User: One tyrosine on biglycan's sheet stands between a patch of small and greasy side chains and a cluster of charged ones. A minibinder is modelled against that face of the protein.

The target sequence is MYVFVPYVYESPLTLCVCVCVFAGLTEVPKGIPADTKLLDLQNNRITELKENDFKGLGNLYALSLVNNKISKVHPKAFVPLKHMQKLYFSRNLLTGVPKNLPSSLVELRIHENRIKKVHEGAFSELGSMNCIEMGGNPIQNSGFEPGAFKGLKLNYLRISEAQLTGVPKGTRKWFTQK

The starting binder is MKKIGDIEYFKNFRDLLEFLMRSKGFSDEEIKEILELLEEKTINVVIDFYMELSESADYYELIKLLK

A model of the two together, with the target as the first chain:
């Protein structure tokens, strides 16, 4: 005999999320619960990511920072996010790939930024990375240093209009004609 | 929907997903179908669905993720 238990609270549709969108935030908010799995901060006015902005969020699976004003990322900002697999960071003001991205990262969307150059080792230690979207950046042909994609085993790489050299083995190449 | 400071807290993720799908113009039938499919998925698949929904994917693109 199965007694109906309100076990609905353990369904995948009852997980802990934190959404703060279109709120005019100029910085990452305080007080984000430690068990948060999804943090959505899109469509704000955040200008930088500070060292401790994600402290204590080691359970985070996915982070969206889409459409902010982020131009500055502390090298240690992402260090606490040891299990994060999805980072959506498009439509910001980044001039380079953020440092110390978590090795757990599977998908990075960083399109529509101001990245001009991808340095050697930019994606080092990202052995789980499967998909990078970085179209809509002002990367010139010489903007990819030799070894910029070293250590990656991508299934998908998307870079609009930019010409690629040194693409990692097993990577499929995509062009956007805009 | 509940606000604590600058953070909105939904009682559950289902209410958040339904709110977003309605705001993007999904029909009641489309929302019902998607929510039923998501109940059978892992937490990570459900989060992946949210991430695509928030990027302005349409119903037909989203349903492919679930089938």
């Amino acid at each position: 005999m199965y007694v109906f238990v309100p076990y609905v609270y353990e369904s995948p549709l009852t997980l802990c999320v934190c959404v703060c969108v279109f709120a005019g935030l100029t910085e990452v908010p305080k007080g984000i619960p430690a068990d948060t799995k999804l943090l959505d901060l899109q469509n704000n006015r955040i200008t930088e990511l500070k060292e401790n902005d994600f402290k204590g969020l080691g359970n985070l699976y996915a982070l969206s920072l889409v459409n902010n004003k982020i131009s500055k990322v502390h090298p240690k900002a992402f260090v606490p996010l040891k299990h994060m697999q999805k980072l959506y960071f498009s439509r910001n003001l980044l001039t380079g790939v953020p440092k110390n991205l978590p090795s757990s990262l599977v998908e990075l969307r960083i399109h529509e930024n101001r990245i001009k150059k991808v340095h050697e080792g930019a994606f080092s230690e990202l052995g789980s990375m499967n998909c990078i979207e970085m179209g809509g950046n002002p990367i010139q042909n010489s903007g990819f240093e030799p070894g910029a994609f070293k250590g990656l085993k991508l299934n998908y790489l998307r870079i609009s209009e930019a010409q690629l050299t040194g693409v990692p083995k097993g990577t499929r190449k995509w062009f956007t004609q805009k | 929907m509940k606000k604590i400071g600058d953070i909105e807290y939904f009682k559950n993720f289902r209410d958040l997903l339904e709110f977003l799908m309605r705001s993007k113009g999904f029909s009641d039938e489309e929302i019902k179908e998607i929510l039923e499919l998501l109940e059978e998925k892992t937490i990570n698949v459900v989060i992946d669905f949210y991430m695509e929904l928030s990027e302005s994917a349409d119903y037909y693109e989203l349903i492919k993720l679930l089938k």

How do they meet?

Advisor: That tyrosine is the target's Tyr88, with Lys86, Glu107 and Arg109 nearby. The binder's third helix lies against it, while the first helix covers the target's Val17 and Val19. All structures and outcomes here come from prediction, not measurement, and real binding may differ.

User: Say whether changing the binder with Lys41Leu raises predicted binding.

Advisor: It doesn't; predicted binding is flat. This loop position only grazes the target's Pro12, as lysine or leucine, so a greasier side chain seems to have little to bury against. The starting design remains the running best.

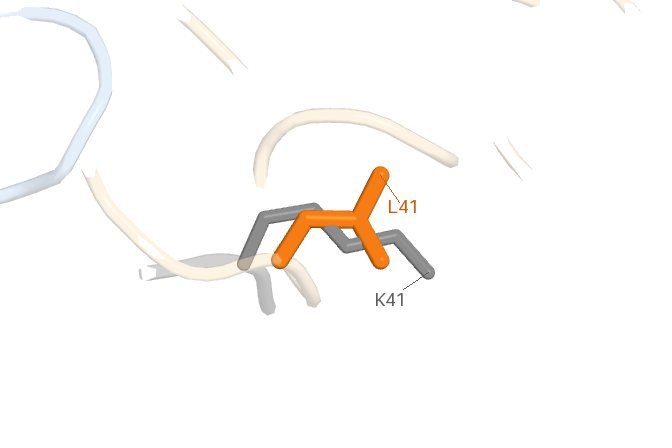
Lys41Leu, with the old side chain gray and the new one orange; target residues, blue in these close-ups, are too distant to appear. Dashes in these pictures mark polar contacts in a single prediction; the text goes by what most predictions agree on, which may be fewer bonds.

User: With Phe10Asn, would the binder be expected to hold the target more firmly?

Advisor: Yes, more firmly in the model. Neither side chain at this loop position makes steady contact with the target. The pose shifts and the binder's Ile43 leaves the target's Pro12, but the contacts don't explain the gain. This mutant becomes the running best.

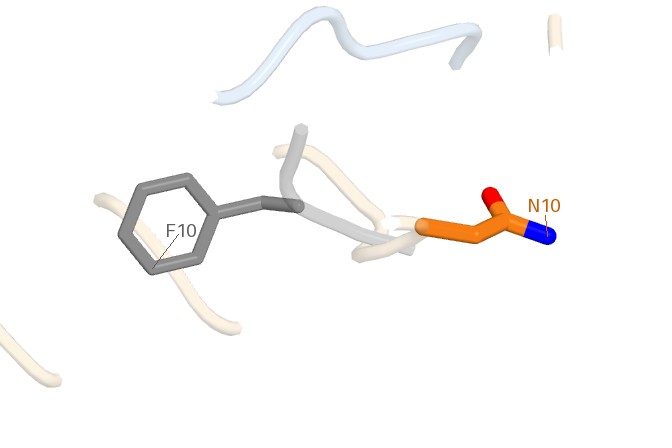
Phe10Asn, with the old binder laid onto the new pose and no target residue near enough to draw.

User: Is the mutant with Asp48Thr and Tyr50Trp predicted to be a stronger binder?

Advisor: No, it's predicted to be far weaker. Both positions are in the third helix. Asp48 packs against and hydrogen-bonds to the target's Tyr61 and forms a salt bridge with Lys86; neutral threonine keeps only a hydrogen bond to Lys86. Tryptophan, like Tyr50, touches the target's Leu38 and hydrogen-bonds to Asp40, but it also reaches Val19, which the binder's Leu16 loses as the pose shifts. Lost charge or added bulk could be responsible.

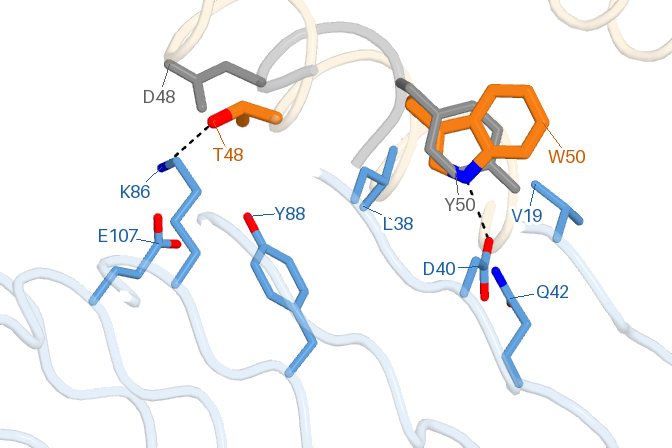
Tyr50Trp and Asp48Thr, with target residues including Val19, Leu38, Asp40 and Lys86.

User: Would Arg14Gln, Glu39Leu and Tyr50Asn together tighten or loosen the modelled grip?

Advisor: Loosen it greatly, and the model cannot place the binder reliably. In the running best, Arg14 has no steady contact and Glu39 only brushes the target's Pro12 and Leu13. That makes Tyr50 the likeliest loss, since asparagine is short and has no ring to lay over the target's Leu38, though the changes aren't separated.

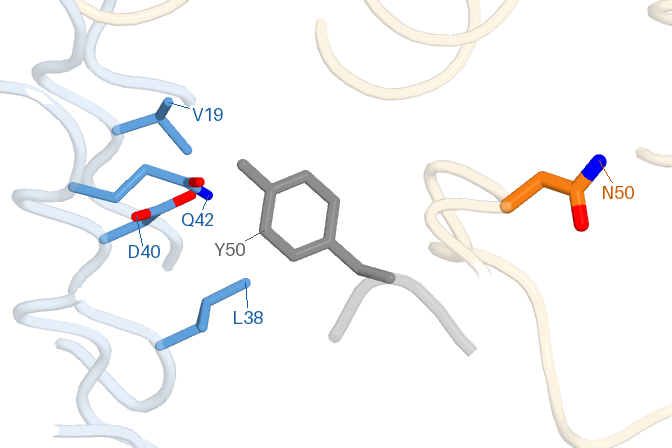
Tyr50Asn laid onto the earlier pose, beside the target's Val19, Leu38, Asp40 and Gln42.

User: Say whether Asn12Pro with Ser54Thr raises predicted binding.

Advisor: It does, in the prediction. In the third helix, Ser54 merely skims the target's Gln42, whereas threonine hydrogen-bonds to it in a shifted pose. Asn12 grazes the target's Tyr7 and proline makes no steady contact, though it might stiffen the start of the first helix. Either could help, and both carry forward in the new running best.

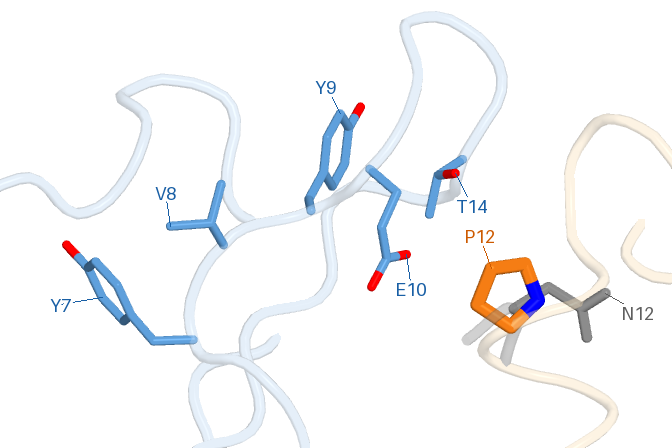
Asn12Pro near the target's Tyr7, Tyr9 and Thr14.

User: Given Met51Ile, Glu52Phe and Glu55Asn, would the modelled binder hold on more firmly?

Advisor: No, it's expected to hold far less firmly, with no dependable pose. These changes rewrite the binder's whole contact with the target's Tyr88. Met51 nestles against that ring, Ala62 and Ser64; Glu52 hydrogen-bonds to it and pairs with Arg109; Glu55 rests on it. A branched residue replaces a flexible one while both negative charges vanish, so the blame can't be divided.

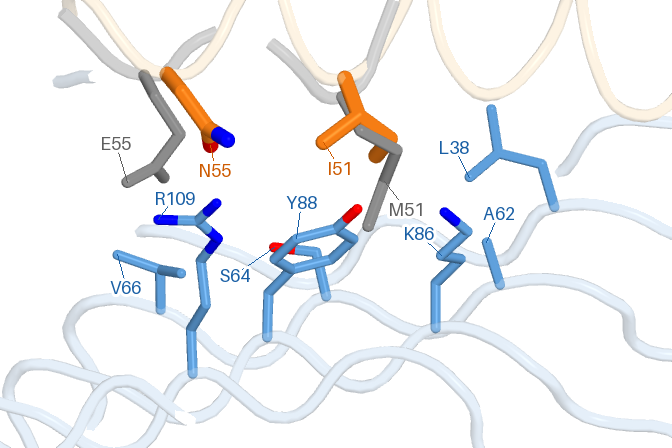
Met51Ile and Glu55Asn, with target residues including Ala62, Ser64, Tyr88 and Arg109.

User: Does the model make the Lys2Ile, Met51Tyr mutant a stronger binder?

Advisor: No, a much weaker one. Position 2, in a loop, goes from a faint touch on the target's Pro12 to no steady contact. Tyr51 keeps the target's Ser64 and Tyr88 but loses Ala62, the pose shifts, and the binder's Asp48 loses its hydrogen bond to Tyr61. A rigid ring may fit poorly where methionine can bend.

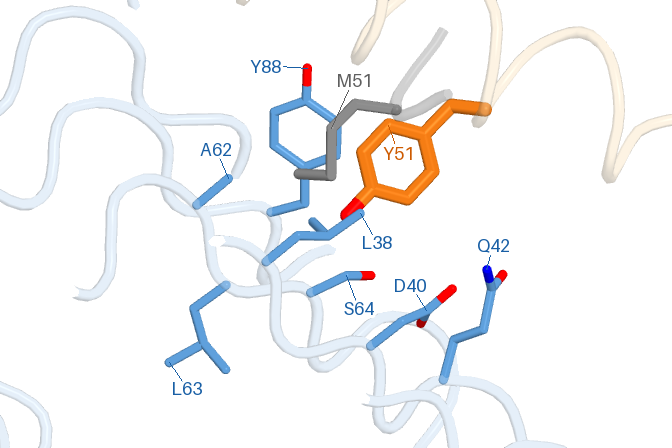
Met51Tyr among target residues including Ala62, Ser64 and Tyr88.

User: Would Pro12Arg, Phe13Met and Glu52Ala tighten or loosen the predicted grip?

Advisor: Neither, likely. Arg12 only brushes the target's Tyr7. In the first helix, Phe13 covers the target's Leu15, Val17 and Leu38, while methionine keeps just Val17. Ala52 gives up the hydrogen bond to Tyr88 and the salt bridge to Arg109, but also removes a negative charge near the target's Glu107, which may offset those losses. The running best stands.

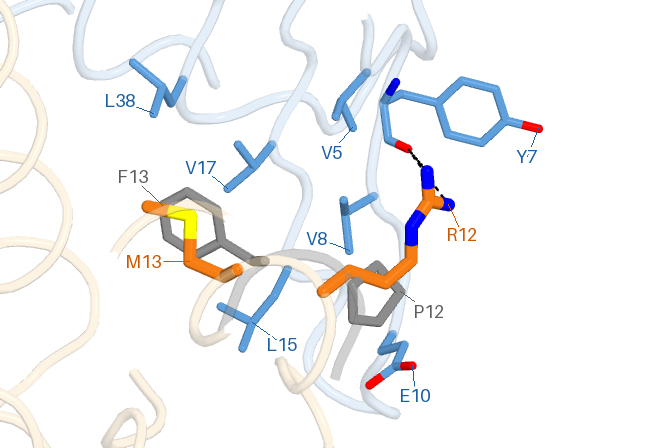
Phe13Met and Pro12Arg, with target residues including Tyr7, Leu15, Val17 and Leu38.

User: Say whether Ile43Gln plus Glu52Phe raises modelled binding.

Advisor: It doesn't; modelled binding falls. Gln43, in the third helix, keeps isoleucine's contact with the target's Leu15 and adds a hydrogen bond to Lys37. Phe52 only skims the target's Tyr88 and Arg109, and the pose shifts. The mutant with Ala52 lacks the same polar bonds without suffering, so the cause may instead be a bulky ring among charges, or a polar residue against Leu15.

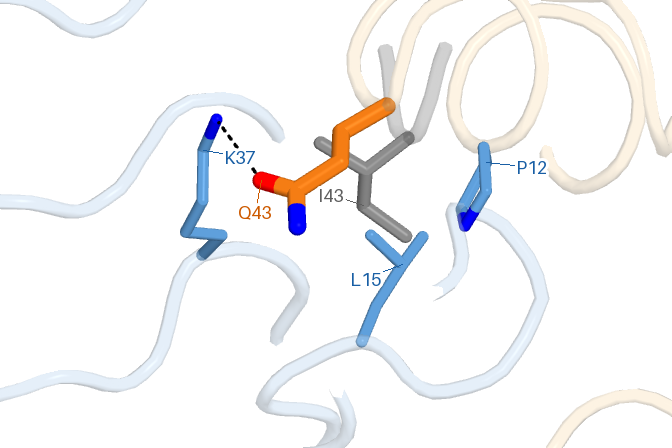
Ile43Gln beside the target's Pro12, Leu15 and Lys37.

User: With Leu16Ala, would the predicted hold be firmer?

Advisor: No, the predicted hold is far weaker. Leu16 reaches from the first helix to the target's Val5 and Val19, and alanine makes no steady contact. The pose shifts, and new contacts along the third helix don't compensate. As the only change, it suggests that this greasy patch needs a nonpolar side chain long enough to cover it.

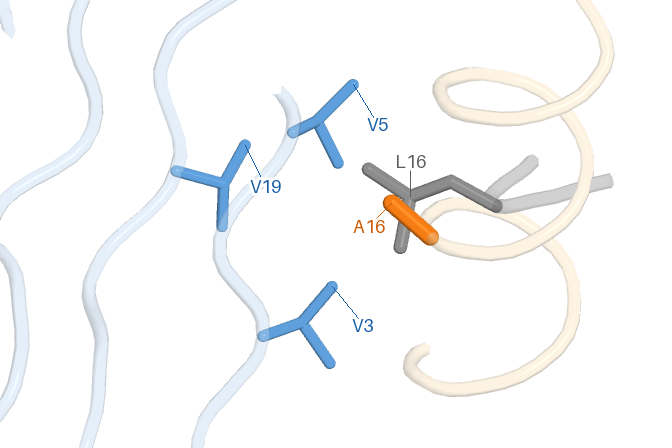
Leu16Ala facing the target's Val3, Val5 and Val19.

User: Is the Phe13Met, Met51Thr mutant expected to be a stronger binder?

Advisor: No, it's expected to be far weaker, and it adopts a different pose. Met13 leaves the target's Val17 and Leu38, touching Leu13 and making backbone hydrogen bonds to Leu13 and Leu15. Thr51 touches and hydrogen-bonds to the target's Tyr88 but loses Ala62 and Ser64. Phe13Met is tolerated in an earlier combination, so suspicion falls on the short threonine.

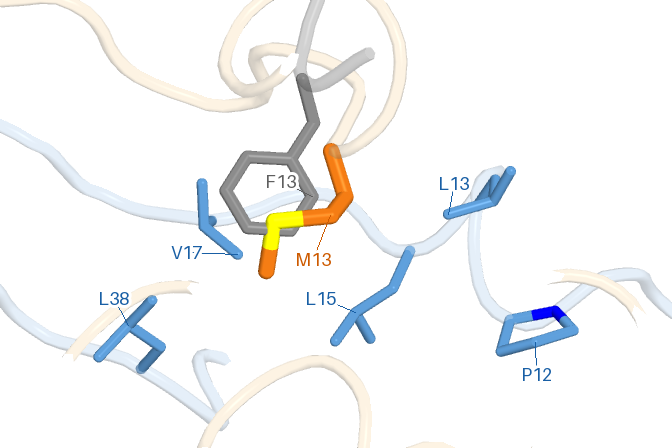
Phe13Met with the target's Leu13, Leu15, Val17 and Leu38.

User: Would Met51Phe tighten or loosen the computed grip?

Advisor: Loosen it sharply, by the prediction. Phenylalanine keeps methionine's partners and adds the target's Leu38 and Asp40. However, the binder's Glu52 loses its hydrogen bond to Tyr88, Glu55 comes off that ring, and Leu16 leaves Val5. This lone change suggests that extra bulk here unsettles neighboring contacts, so touching more of the target need not mean fitting better.

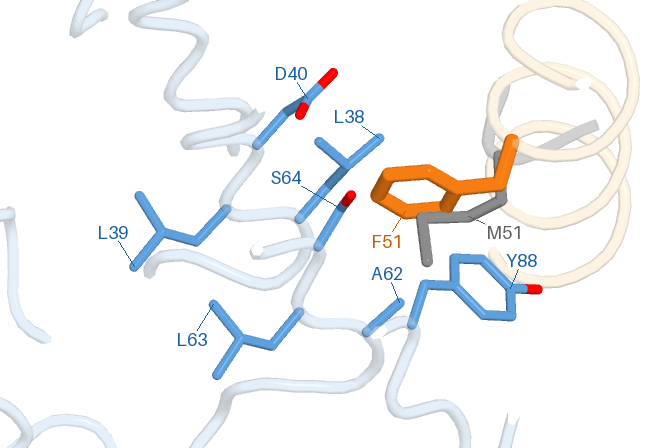
Met51Phe among target residues including Leu38, Asp40, Ala62, Ser64 and Tyr88.

User: Say whether Ile4Lys, Asp15Glu and Ser56Gly raise predicted binding.

Advisor: They do, according to the model. Ile4, in a loop, just grazes the target's Leu15, and none of the new residues makes steady contact. The pose shifts, with the binder's Leu16 leaving Val5 and Glu52 losing its bond to Tyr88, so the contacts offer no explanation. Glutamate generally suits a helix better than aspartate, but no change can be singled out. All three enter the running best.

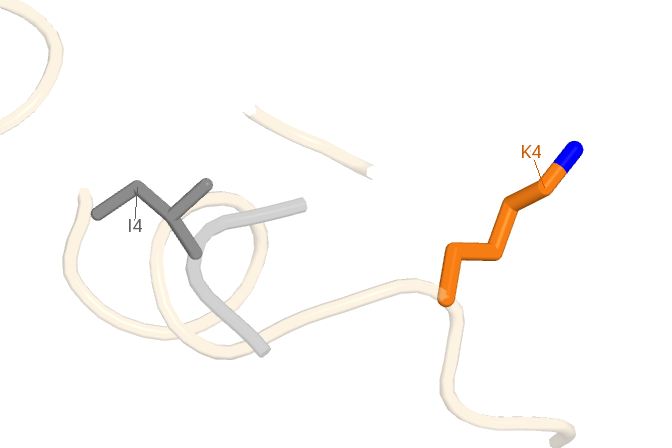
Ile4Lys, with the old binder laid onto the new pose and no target residue within drawing range.

User: With Lys3Gln and Leu16Pro, would the binder be expected to hold on more firmly?

Advisor: No, far less firmly in the model. Position 3 has no steady contact either way. Proline, like alanine before it, loses Leu16's contact with the target's Val19, and it may also distort the first helix. That makes it the probable cause.

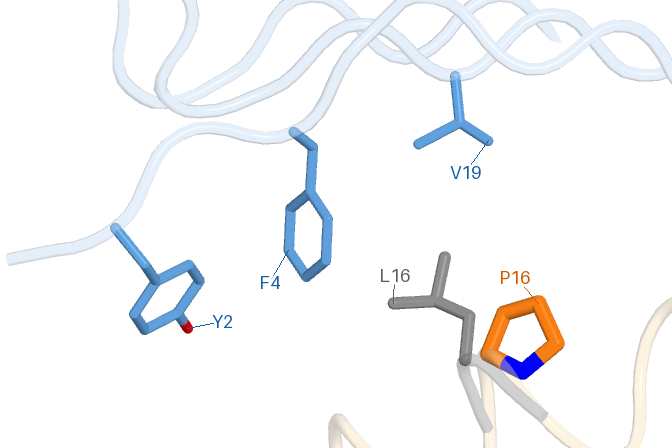
Leu16Pro near the target's Tyr2, Phe4 and Val19.

User: Is the Phe19Leu, Asp48Glu mutant a stronger binder in the prediction?

Advisor: No, it's predicted to be weaker. Phe19, in the first helix, rests on the target's Tyr2, and leucine loses that contact. Glu48 still hydrogen-bonds to the target's Tyr61 but no longer packs against it, and touches Lys86 without a salt bridge in the shifted pose. Keeping the charge evidently doesn't preserve the geometry, though either change could contribute.

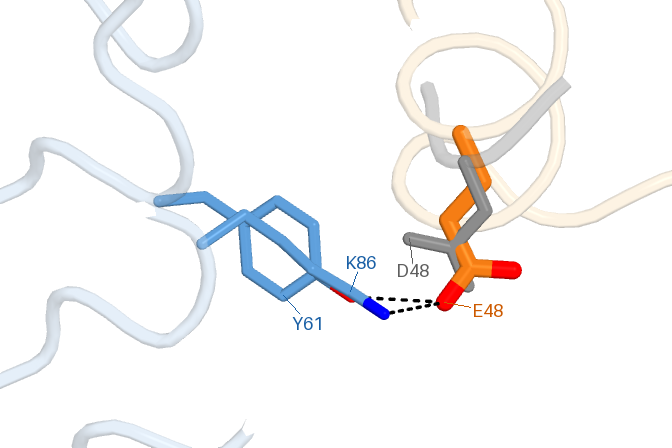
Asp48Glu with the target's Tyr61 and Lys86.

User: Would Phe19Gln tighten or loosen the modelled grip?

Advisor: Neither, likely. Glutamine also loses the target's Tyr2, so that ring contact looks dispensable. This points toward Asp48Glu as the costly change in the previous mutant. The running best keeps Phe19.

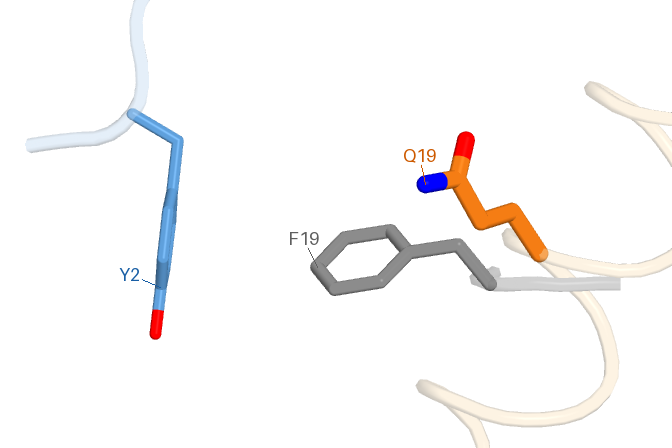
Phe19Gln beside the target's Tyr2.

User: Say whether Lys3His, Phe19Gln and Tyr50Arg raise computed binding.

Advisor: They don't; computed binding drops steeply. Position 3 still has no steady contact, and Phe19Gln, which loses the target's Tyr2, is neutral alone. Arg50 forms a salt bridge with the target's Asp40 but abandons Leu38, and the pose shifts. A charge pair seems a poor substitute for a ring that both packs and hydrogen-bonds.

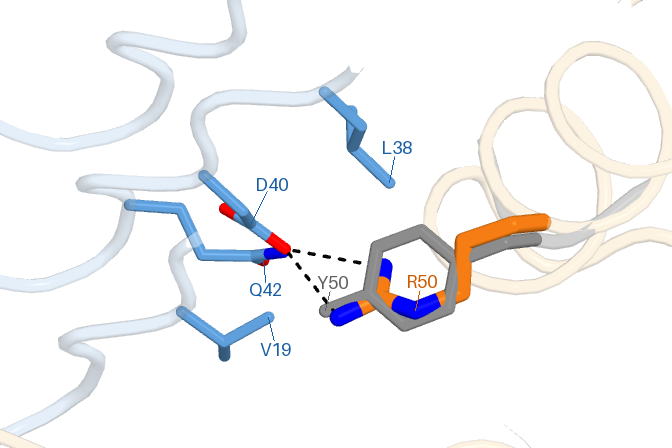
Tyr50Arg with the target's Val19, Leu38, Asp40 and Gln42.

User: Which design comes out best overall?

Advisor: The one carrying Ile4Lys, Phe10Asn, Asn12Pro, Asp15Glu, Ser54Thr and Ser56Gly. It is predicted to bind far better than the start, with a confidently modelled interface.

Its sequence is MKKKGDIEYNKPFRELLEFLMRSKGFSDEEIKEILELLEEKTINVVIDFYMELTEGADYYELIKLLK

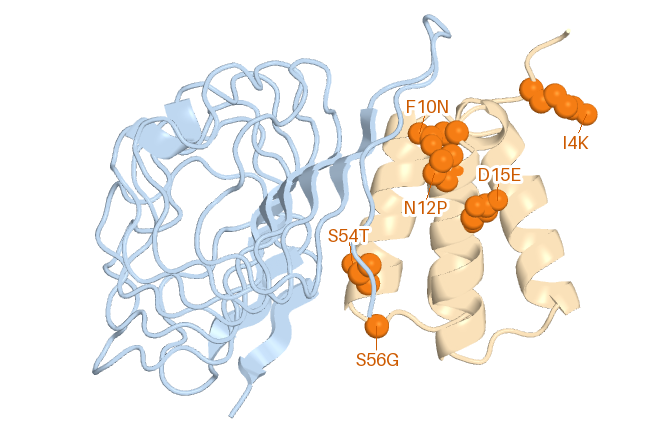
The final complex, with the target pale blue, the binder pale orange and the changed side chains as orange spheres.

User: What does this target want from a binder?

Advisor: The predictions favor keeping the central contacts and varying the margins, where the gains arise, mostly for unclear reasons. The firmest evidence is for the binder's Leu16, a sizeable nonpolar residue on the target's Val19, and Met51, a flexible one against Ala62, Ser64 and Tyr88.

Combined changes also support Tyr50, whose ring covers the target's Leu38 while it hydrogen-bonds to Asp40, and Asp48, a short acid engaging Tyr61 and Lys86. The binder's Phe13, Ile43 and Ile47 complete the nonpolar contact around the target's Leu15, Val17 and Leu38, though Ile47 is never varied. Its Glu52 and Glu55 pair with the target's Arg109, but position 52 tolerates alanine in one combination, and position 19 needs no ring.

The predictions argue against alanine or proline at binder position 16, rings or branched residues at 51, and replacing Asp48 or Tyr50, even with a close relative.